The target is a DUF5626 family protein, and the sequence used here may be just one domain of it.

Target sequence: MNYTTGSTMYLPYGSYTRKVTGTSIAVSMGFTAKTYVSKNTANTKITSATNPWGQAWLGSLDTPTLSRPSKKSAKVTSQFTNNVASTTVWVKGTIVENHKLVTTYFL

Starting binder, an 86-residue miniprotein: KKYPLVSKRMFRMMRRRLREFMEENYRYYKRKGGKALKIVDRLYKAYKHLDKAMDKAKSEETETNLAQIGIGLKAALKKVIEEDEQ

Co-folded model of the target and the binder:
């Protein structure tokens, strides 16, 4: 799948709040993730995803919707529509390697 | 529908982001090959012509119209990619 890898953030042990955002030519989208990182990697997870938001230029977005593809990932999705296009847009945060919150998006 | 004009700063940012999207996917398909390469190549060539037109734009109205076309071109390539990966 062709998507853009955005930021990678280091996650210390414990709980933290992080913003997950992506930006393309006509869409910016994001949400707030709370993360918990444990030395027992099976317990490392995104504990919540909240505050979905989106902004569009030369078009509009429907209400952004949060989802949880796994305990270590969270995703905001919307539909972008304008005079020439209608397409699904999304931003996802995923914990990998226990200490990295990786943002990916297809906007 | 009529949308607000983009500022010159916004137009430059949109051009840069369109270039990044088109170039990355073109390079990917040139390496990968496959059924979608021909249509991706055609869309990339269309992008190159659009970008030359953007370089010549003299007004915010023209810039805004060209940016709208750029959004459509990106969406077309995005759809091709999505279909190819199913």
């Amino acid at each position: 799948m062709n998507y853009t890898t955005g930021s990678t953030m280091y996650l210390p042990y414990g709980s933290y709040t992080r913003k997950v955002t992506g930006t393309s030519i006509a869409v910016s989208m994001g949400f707030t993730a709370k993360t918990y990182v444990s030395k027992n990697t099976a317990n490392t997870k995104i504990t919540s995803a909240t505050n979905p938001w989106g902004q569009a230029w030369l078009g509009s977005l429907d209400t952004p919707t949060l989802s949880r593809p796994s305990k270590k990932s969270a995703k905001v999705t919307s539909q972008f529509t304008n005079n020439v296009a209608s397409t699904t847009v999304w931003v996802k945060g995923t914990i990998v390697e226990n200490h990295k919150l990786v943002t990916t998006y297809f906007l | 529908k009529k949308y607000p004009l983009v500022s010159k700063r916004m137009f430059r940012m949109m051009r840069r982001r369109l270039r990044e999207f088109m170039e990355e996917n073109y390079r990917y398909y040139k390496r990968k090959g496959g059924k979608a390469l021909k249509i991706v190549d055609r869309l990339y060539k269309a992008y190159k012509h659009l970008d030359k037109a953007m370089d010549k734009a003299k007004s915010e109205e023209t810039e805004t119209n060209l940016a709208q076309i750029g959004i459509g071109l990106k969406a077309a390539l995005k759809k091709v990619i999505e279909e190819d990966e199913q």

The site spans strands and loops. The target offers nonpolar side chains at I25, W57, L58, F80 and F106, with hydrogen-bonding groups around T23, S24, T87 and T88. The binder meets them with its N-terminal loop and helices 1 and 3. All structures here are predicted, and every verdict on binding is computed from them rather than measured. Each variant is built on the incumbent, the best design so far.

## Variant 1: Y28→K, G70→F, K78→Y, E85→M

Note on these four mutations: predicted binding goes down. In the starting binder, K78 lies against target T87 and F106 and hydrogen-bonds to the backbone of T88 and F106, while binder E85 bonds to the backbone of target M1 and N2. Binder Y28 and G70 make little or no contact. The variant cannot be placed reliably on the target. Losing those hydrogen bonds may matter, but no mutation can be singled out.

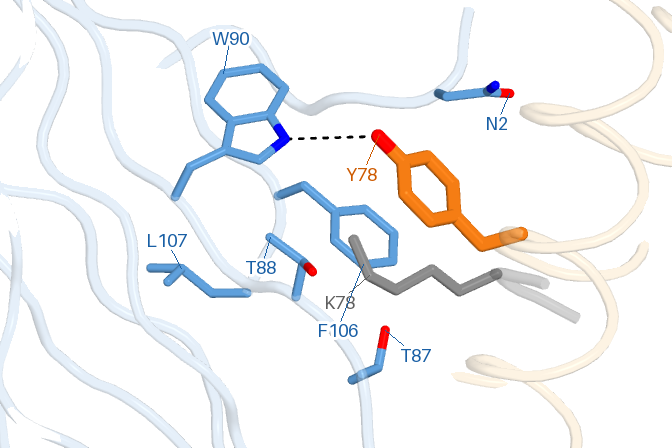
K78→Y, with the old side chain in gray, the new one in orange and target residues, including T87, T88 and F106, in blue. In every panel, a dashed line is a polar contact in that particular model; the text follows the consensus of the predictions, so the two can differ.

## Variant 2: I81→Y

With I81→Y, the binder is predicted to hold the target more loosely. The isoleucine on helix 3 rests against target N2, and with tyrosine no dependable complex emerges. The larger, hydroxyl-bearing ring may not fit beside the target's N-terminus.

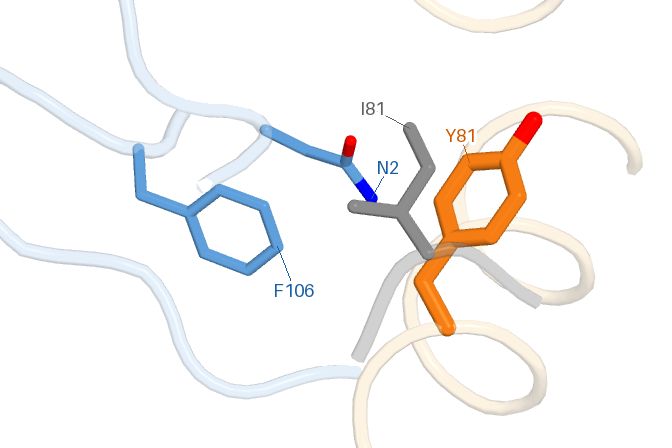
I81→Y beside target N2 and F106.

## Variant 3: Q68→I, E85→L

Relative to the incumbent, Q68→I with E85→L is expected to bind better. On helix 3, position 68 keeps its contact with target V84 and adds L58. Binder L85 leans on target N2, giving up glutamate's backbone hydrogen bonds. Elsewhere, binder I81 reaches target F106, and binder I71 loses target I25. Added nonpolar contact may outweigh the lost bonds, though neither mutation is tested alone. Both carry forward.

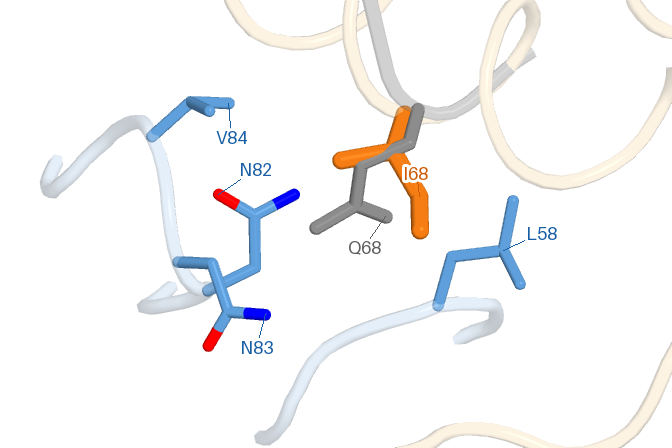
Q68→I with target L58, N82, N83 and V84.

## Variant 4: L18→P, E24→D, I68→P, K78→A

Against the incumbent, this set computes as far worse, with no trustworthy placement on the target. Beforehand, binder L18 touches target I25, binder I68 touches target L58 and V84, and binder K78 engages target T88 and F106. Binder E24 only grazes target M1. Proline lacks the backbone NH that a helix relies on, so helices 1 and 3 may both be disrupted, and alanine lacks lysine's reach.

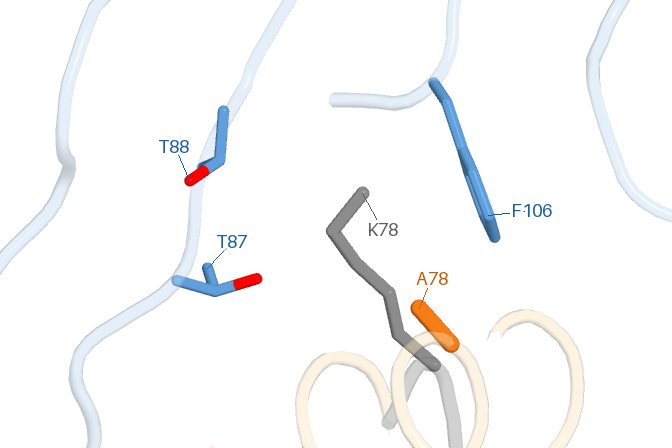
K78→A near target T87, T88 and F106, with the variant overlaid on the earlier design's pose.

## Variant 5: K74→H

Note on K74→H: modelled binding goes up. Like lysine, this helix 3 histidine touches target I25 and hydrogen-bonds to the backbone of L107, but it also nestles against L107. Binder I71 regains target I25. A compact ring that can both pack and hydrogen-bond seems to suit the target's C-terminus. H74 joins the incumbent.

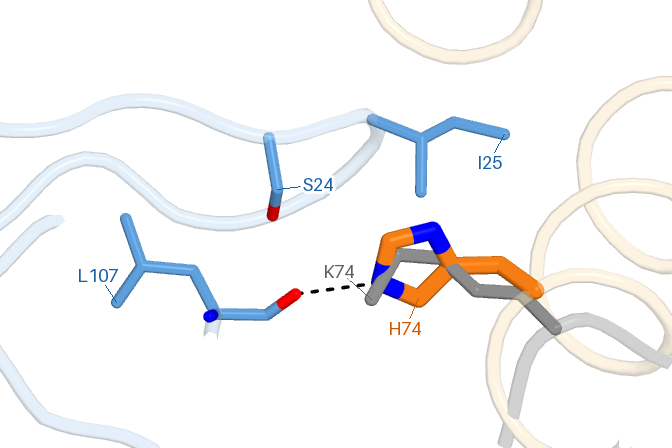
K74→H with target S24, I25 and L107.

## Variant 6: Y3→N, M10→F

With Y3→N and M10→F, looser binding is predicted. In the binder's loop, Y3 covers target L58, G59 and N82, whereas asparagine reaches only L58. Position 10 on helix 1 meets target W57 with either side chain. Binder M14 also loses target A26, and binder I71 loses target I25. Reduced coverage of the target's loops is a plausible cause, but the phenylalanine may contribute.

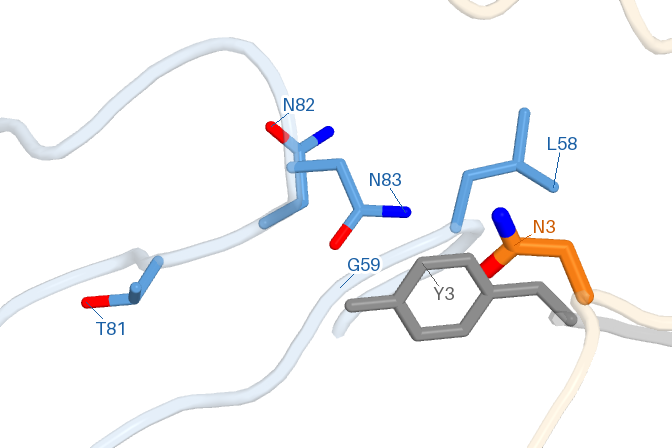
Y3→N near target L58, G59 and N82.

## Variant 7: Y3→F, L18→F

Relative to the incumbent, Y3→F with L18→F is expected to bind worse. Binder F3 retains target L58, G59 and N82, and binder F18 retains target I25, although binder M14 loses target A26. These contacts explain little. The cost could lie in the missing hydroxyl or in the extra bulk on helix 1.

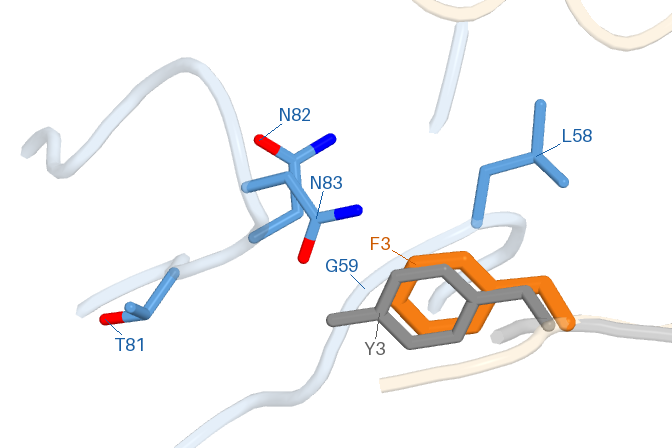
Y3→F near target L58, G59 and N82.

## Variant 8: T64→G

Against the incumbent, T64→G computes as worse. The threonine on helix 3 sits against target L58, which glycine hardly reaches. Removing the side chain probably uncovers part of that leucine, and glycine may also loosen the helix.

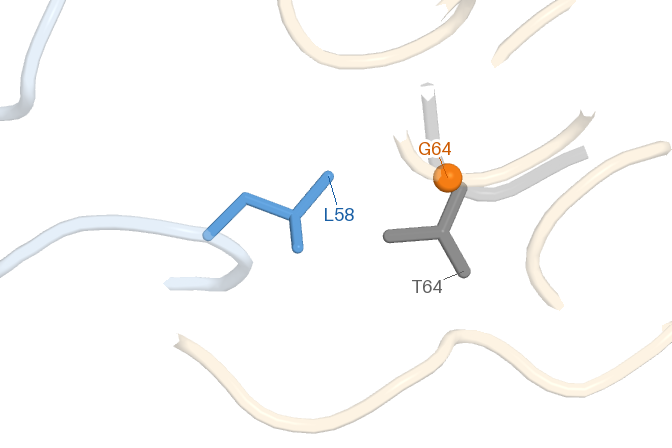
T64→G beside target L58.

## Variant 9: R17→Y

Note on R17→Y: predicted binding goes up. The arginine on helix 1 runs along target T23, S24 and I25, hydrogen-bonding to S28 and the S24 backbone. Tyrosine keeps only the I25 contact. Meanwhile, binder V6 and M14 gain target W57, and binder M13 gains target I25, while binder K1, Y3 and M14 lose target N83, N82 and A26, respectively. The interface may profit from trading polar contacts for nonpolar ones, though so scattered a change leaves the cause uncertain. Y17 carries forward.

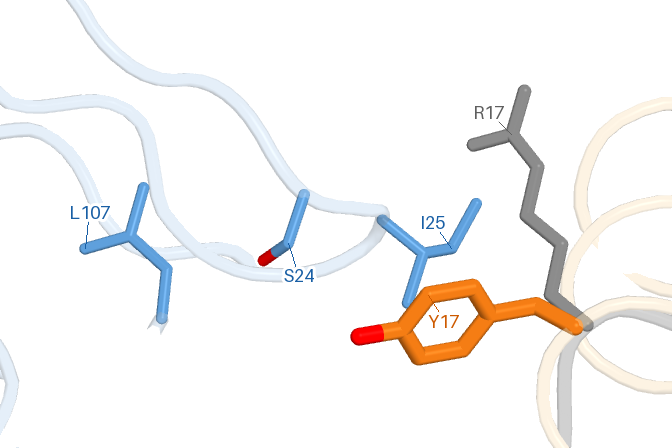
R17→Y near target S24, I25 and L107, with the old binder overlaid on the new pose.

## Variant 10: G72→L

With G72→L, the binder is predicted to hold the target far more loosely. The glycine on helix 3 just skims target N82, V84 and A85, whereas leucine presses on V84. Binder V6 and M14 leave target W57, and binder M13 leaves target I25, while binder K1, Y17 and L18 gain contacts. The likely reading is that this target loop needs the room glycine leaves, so a new contact can still be a liability.

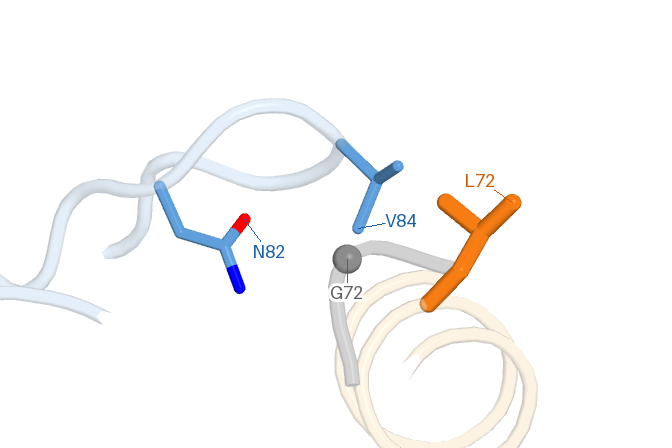
G72→L beside target N82 and V84.

## Variant 11: Y3→R

Relative to the incumbent, Y3→R is expected to bind worse. Tyrosine lies over target L58 and G59, but arginine finds no lasting partner, and binder contacts around target I25 and W57 reshuffle. This variant isolates position 3 and suggests that a flat ring suits the patch better than a flexible, charged chain.

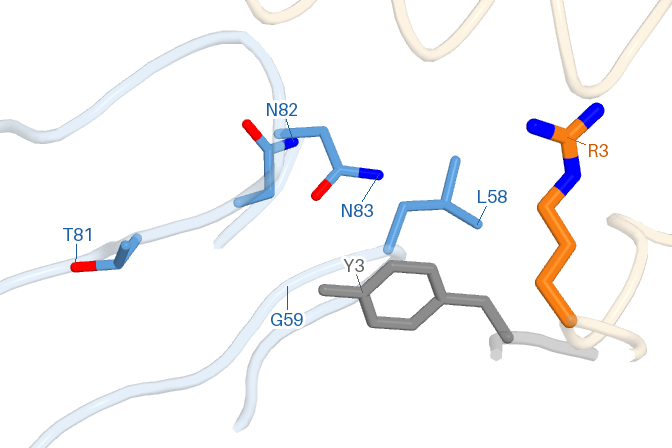
Y3→R near target L58, G59 and N82.

## Variant 12: K1→R, P4→E, L73→W, K79→P

Against the incumbent, this combination computes as far worse. All four positions only brush the target before and after: loop positions 1 and 4 near target N83 and L58, and helix 3 positions 73 and 79 near target V84 and T87. The losses appear among their neighbours. Binder A75 leaves target T87, binder I81 leaves target F106, and binder K78 swaps its backbone partner from target T88 to L107. A proline-distorted helix 3 would fit this pattern, although P79 is not tested alone.

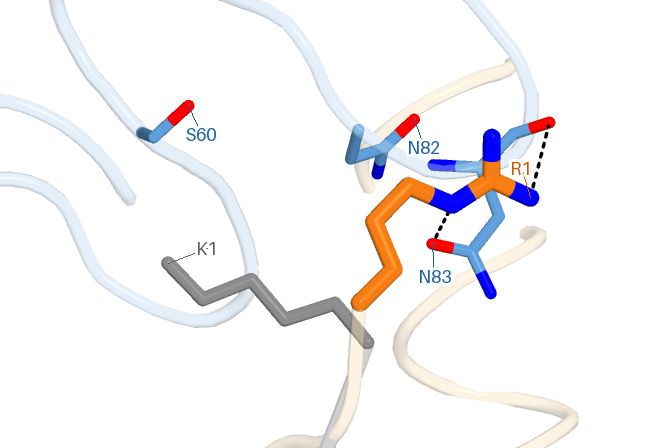
K1→R with target S60, N82 and N83.

## Variant 13: A75→L

Note on A75→L: modelled binding goes up. Both side chains reach from helix 3 to target F80 and T87, and leucine presumably fills that space more completely. Contacts also shift in the binder's loop and helix 1, but the same shifts accompany the unfavorable G72→L, so they are an unlikely explanation. L75 joins the incumbent.

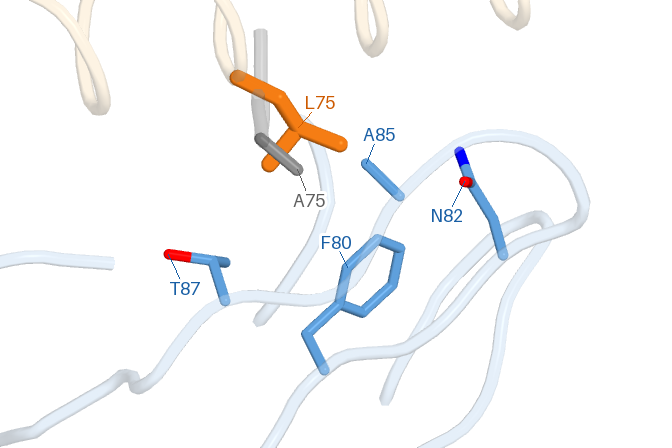
A75→L among target F80, N82, A85 and T87.

## Variant 14: K1→S, L18→W, I71→N, I81→Q

With these four mutations, far looser binding is predicted, and no reliable bound arrangement is found. In the incumbent, I71 sits among target I25, A26, L58 and F80. Binder L18 and I81 touch target I25 and F106, respectively, and binder K1 makes a backbone hydrogen bond to target N83. Polar amides at 71 and 81 are probably poor partners for these oily surfaces, and tryptophan may crowd position 18, but the effects cannot be separated.

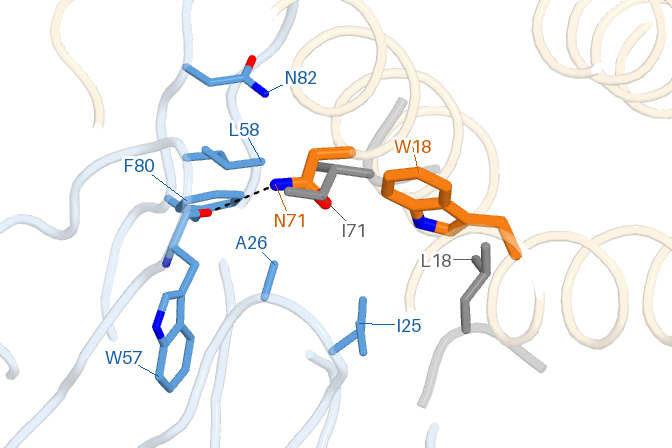
I71→N and L18→W with target I25, A26, W57, L58 and F80.

## Variant 15: Y17→R, E20→R, R31→K, I68→N

Relative to the incumbent, this set is expected to bind better. Binder Y17 by now touches target T23 and S24. The restored arginine adds target I25 and hydrogen-bonds to S28 and the backbone of S24 and V27. A helical turn away, where binder E20 has no stable partner, R20 bonds to target Y105 and to both the side chain and backbone of T23. Binder position 31 stays off the interface, position 68 keeps target L58, and binder M14 regains target W57.

The wider hydrogen-bond network plausibly drives the gain. However, no mutation is isolated, and tyrosine beats arginine when position 17 alone changes in variant 9. All four mutations carry forward.

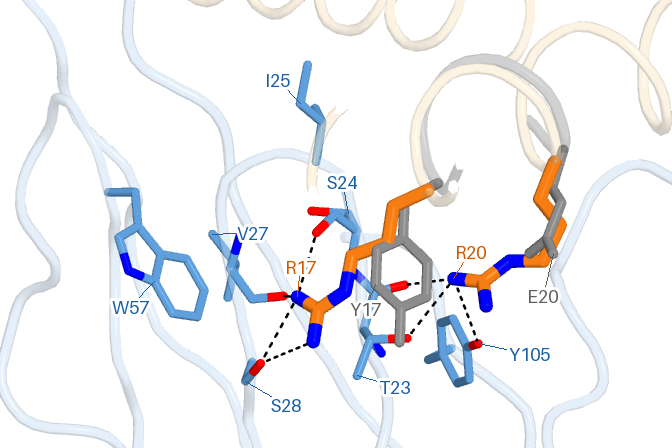
Y17→R and E20→R with target T23, S24, V27, S28 and Y105.

## Variant 16: Y29→Q

Against the incumbent, Y29→Q computes as far worse. The tyrosine on helix 1 makes only glancing contact with target N2, yet the variant has no convincing position on the target. Contacts do not explain so large a loss. The ring may instead support the binder's own fold.

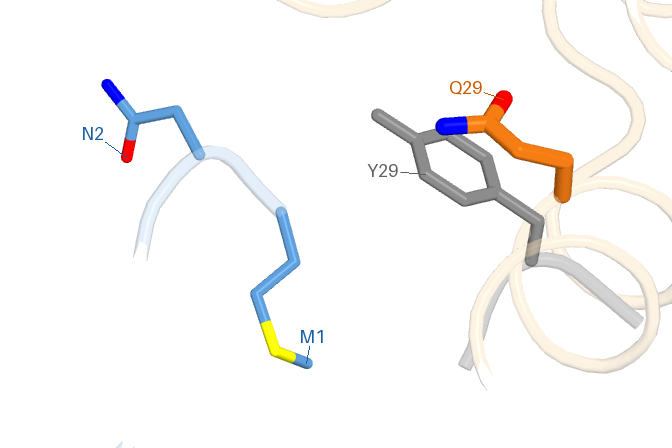
Y29→Q near target M1 and N2.

## The resulting design

Variant 15 is the best overall, with a confidently modelled interface and far better predicted binding than the start. Its net mutations are E20→R, R31→K, Q68→N, K74→H, A75→L and E85→L.

Final sequence: KKYPLVSKRMFRMMRRRLRRFMEENYRYYKKKGGKALKIVDRLYKAYKHLDKAMDKAKSEETETNLANIGIGLHLALKKVIEEDLQ

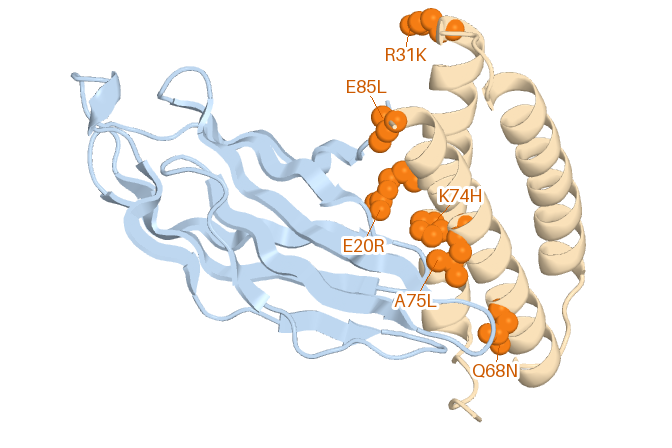
The whole final complex, with the target in pale blue, the binder in pale orange and side chains that differ from the start as orange spheres.

## What this target wants

The predictions favor a nonpolar centre with hydrogen bonds at its edges. Binder I71 and L75 cover the region around target F80, binder M10, M13 and M14 meet target W57, and binder L18 meets target I25. Target L58 is best served by keeping tyrosine at binder position 3 and a side chain such as threonine at 64, while position 68 accommodates isoleucine or asparagine. Binder F21 and I81 supply nonpolar contact with target F106.

At the edges, the favored design has histidine at 74 for the target's C-terminus, lysine at 78 for target T87 and T88, and arginines at 17 and 20 for the region around target T23, S28 and Y105. Tyrosine is also favored at 17 when position 20 is glutamate. Among the retained mutations, only H74 and L75 are supported by single changes.

The predictions argue against bulk at binder position 72, tyrosine at 81, arginine at 3, glycine at 64 and glutamine in place of Y29. Evidence from combined mutations also counts against prolines within the helices, large aromatics at 18 and polar residues at 71 and 81.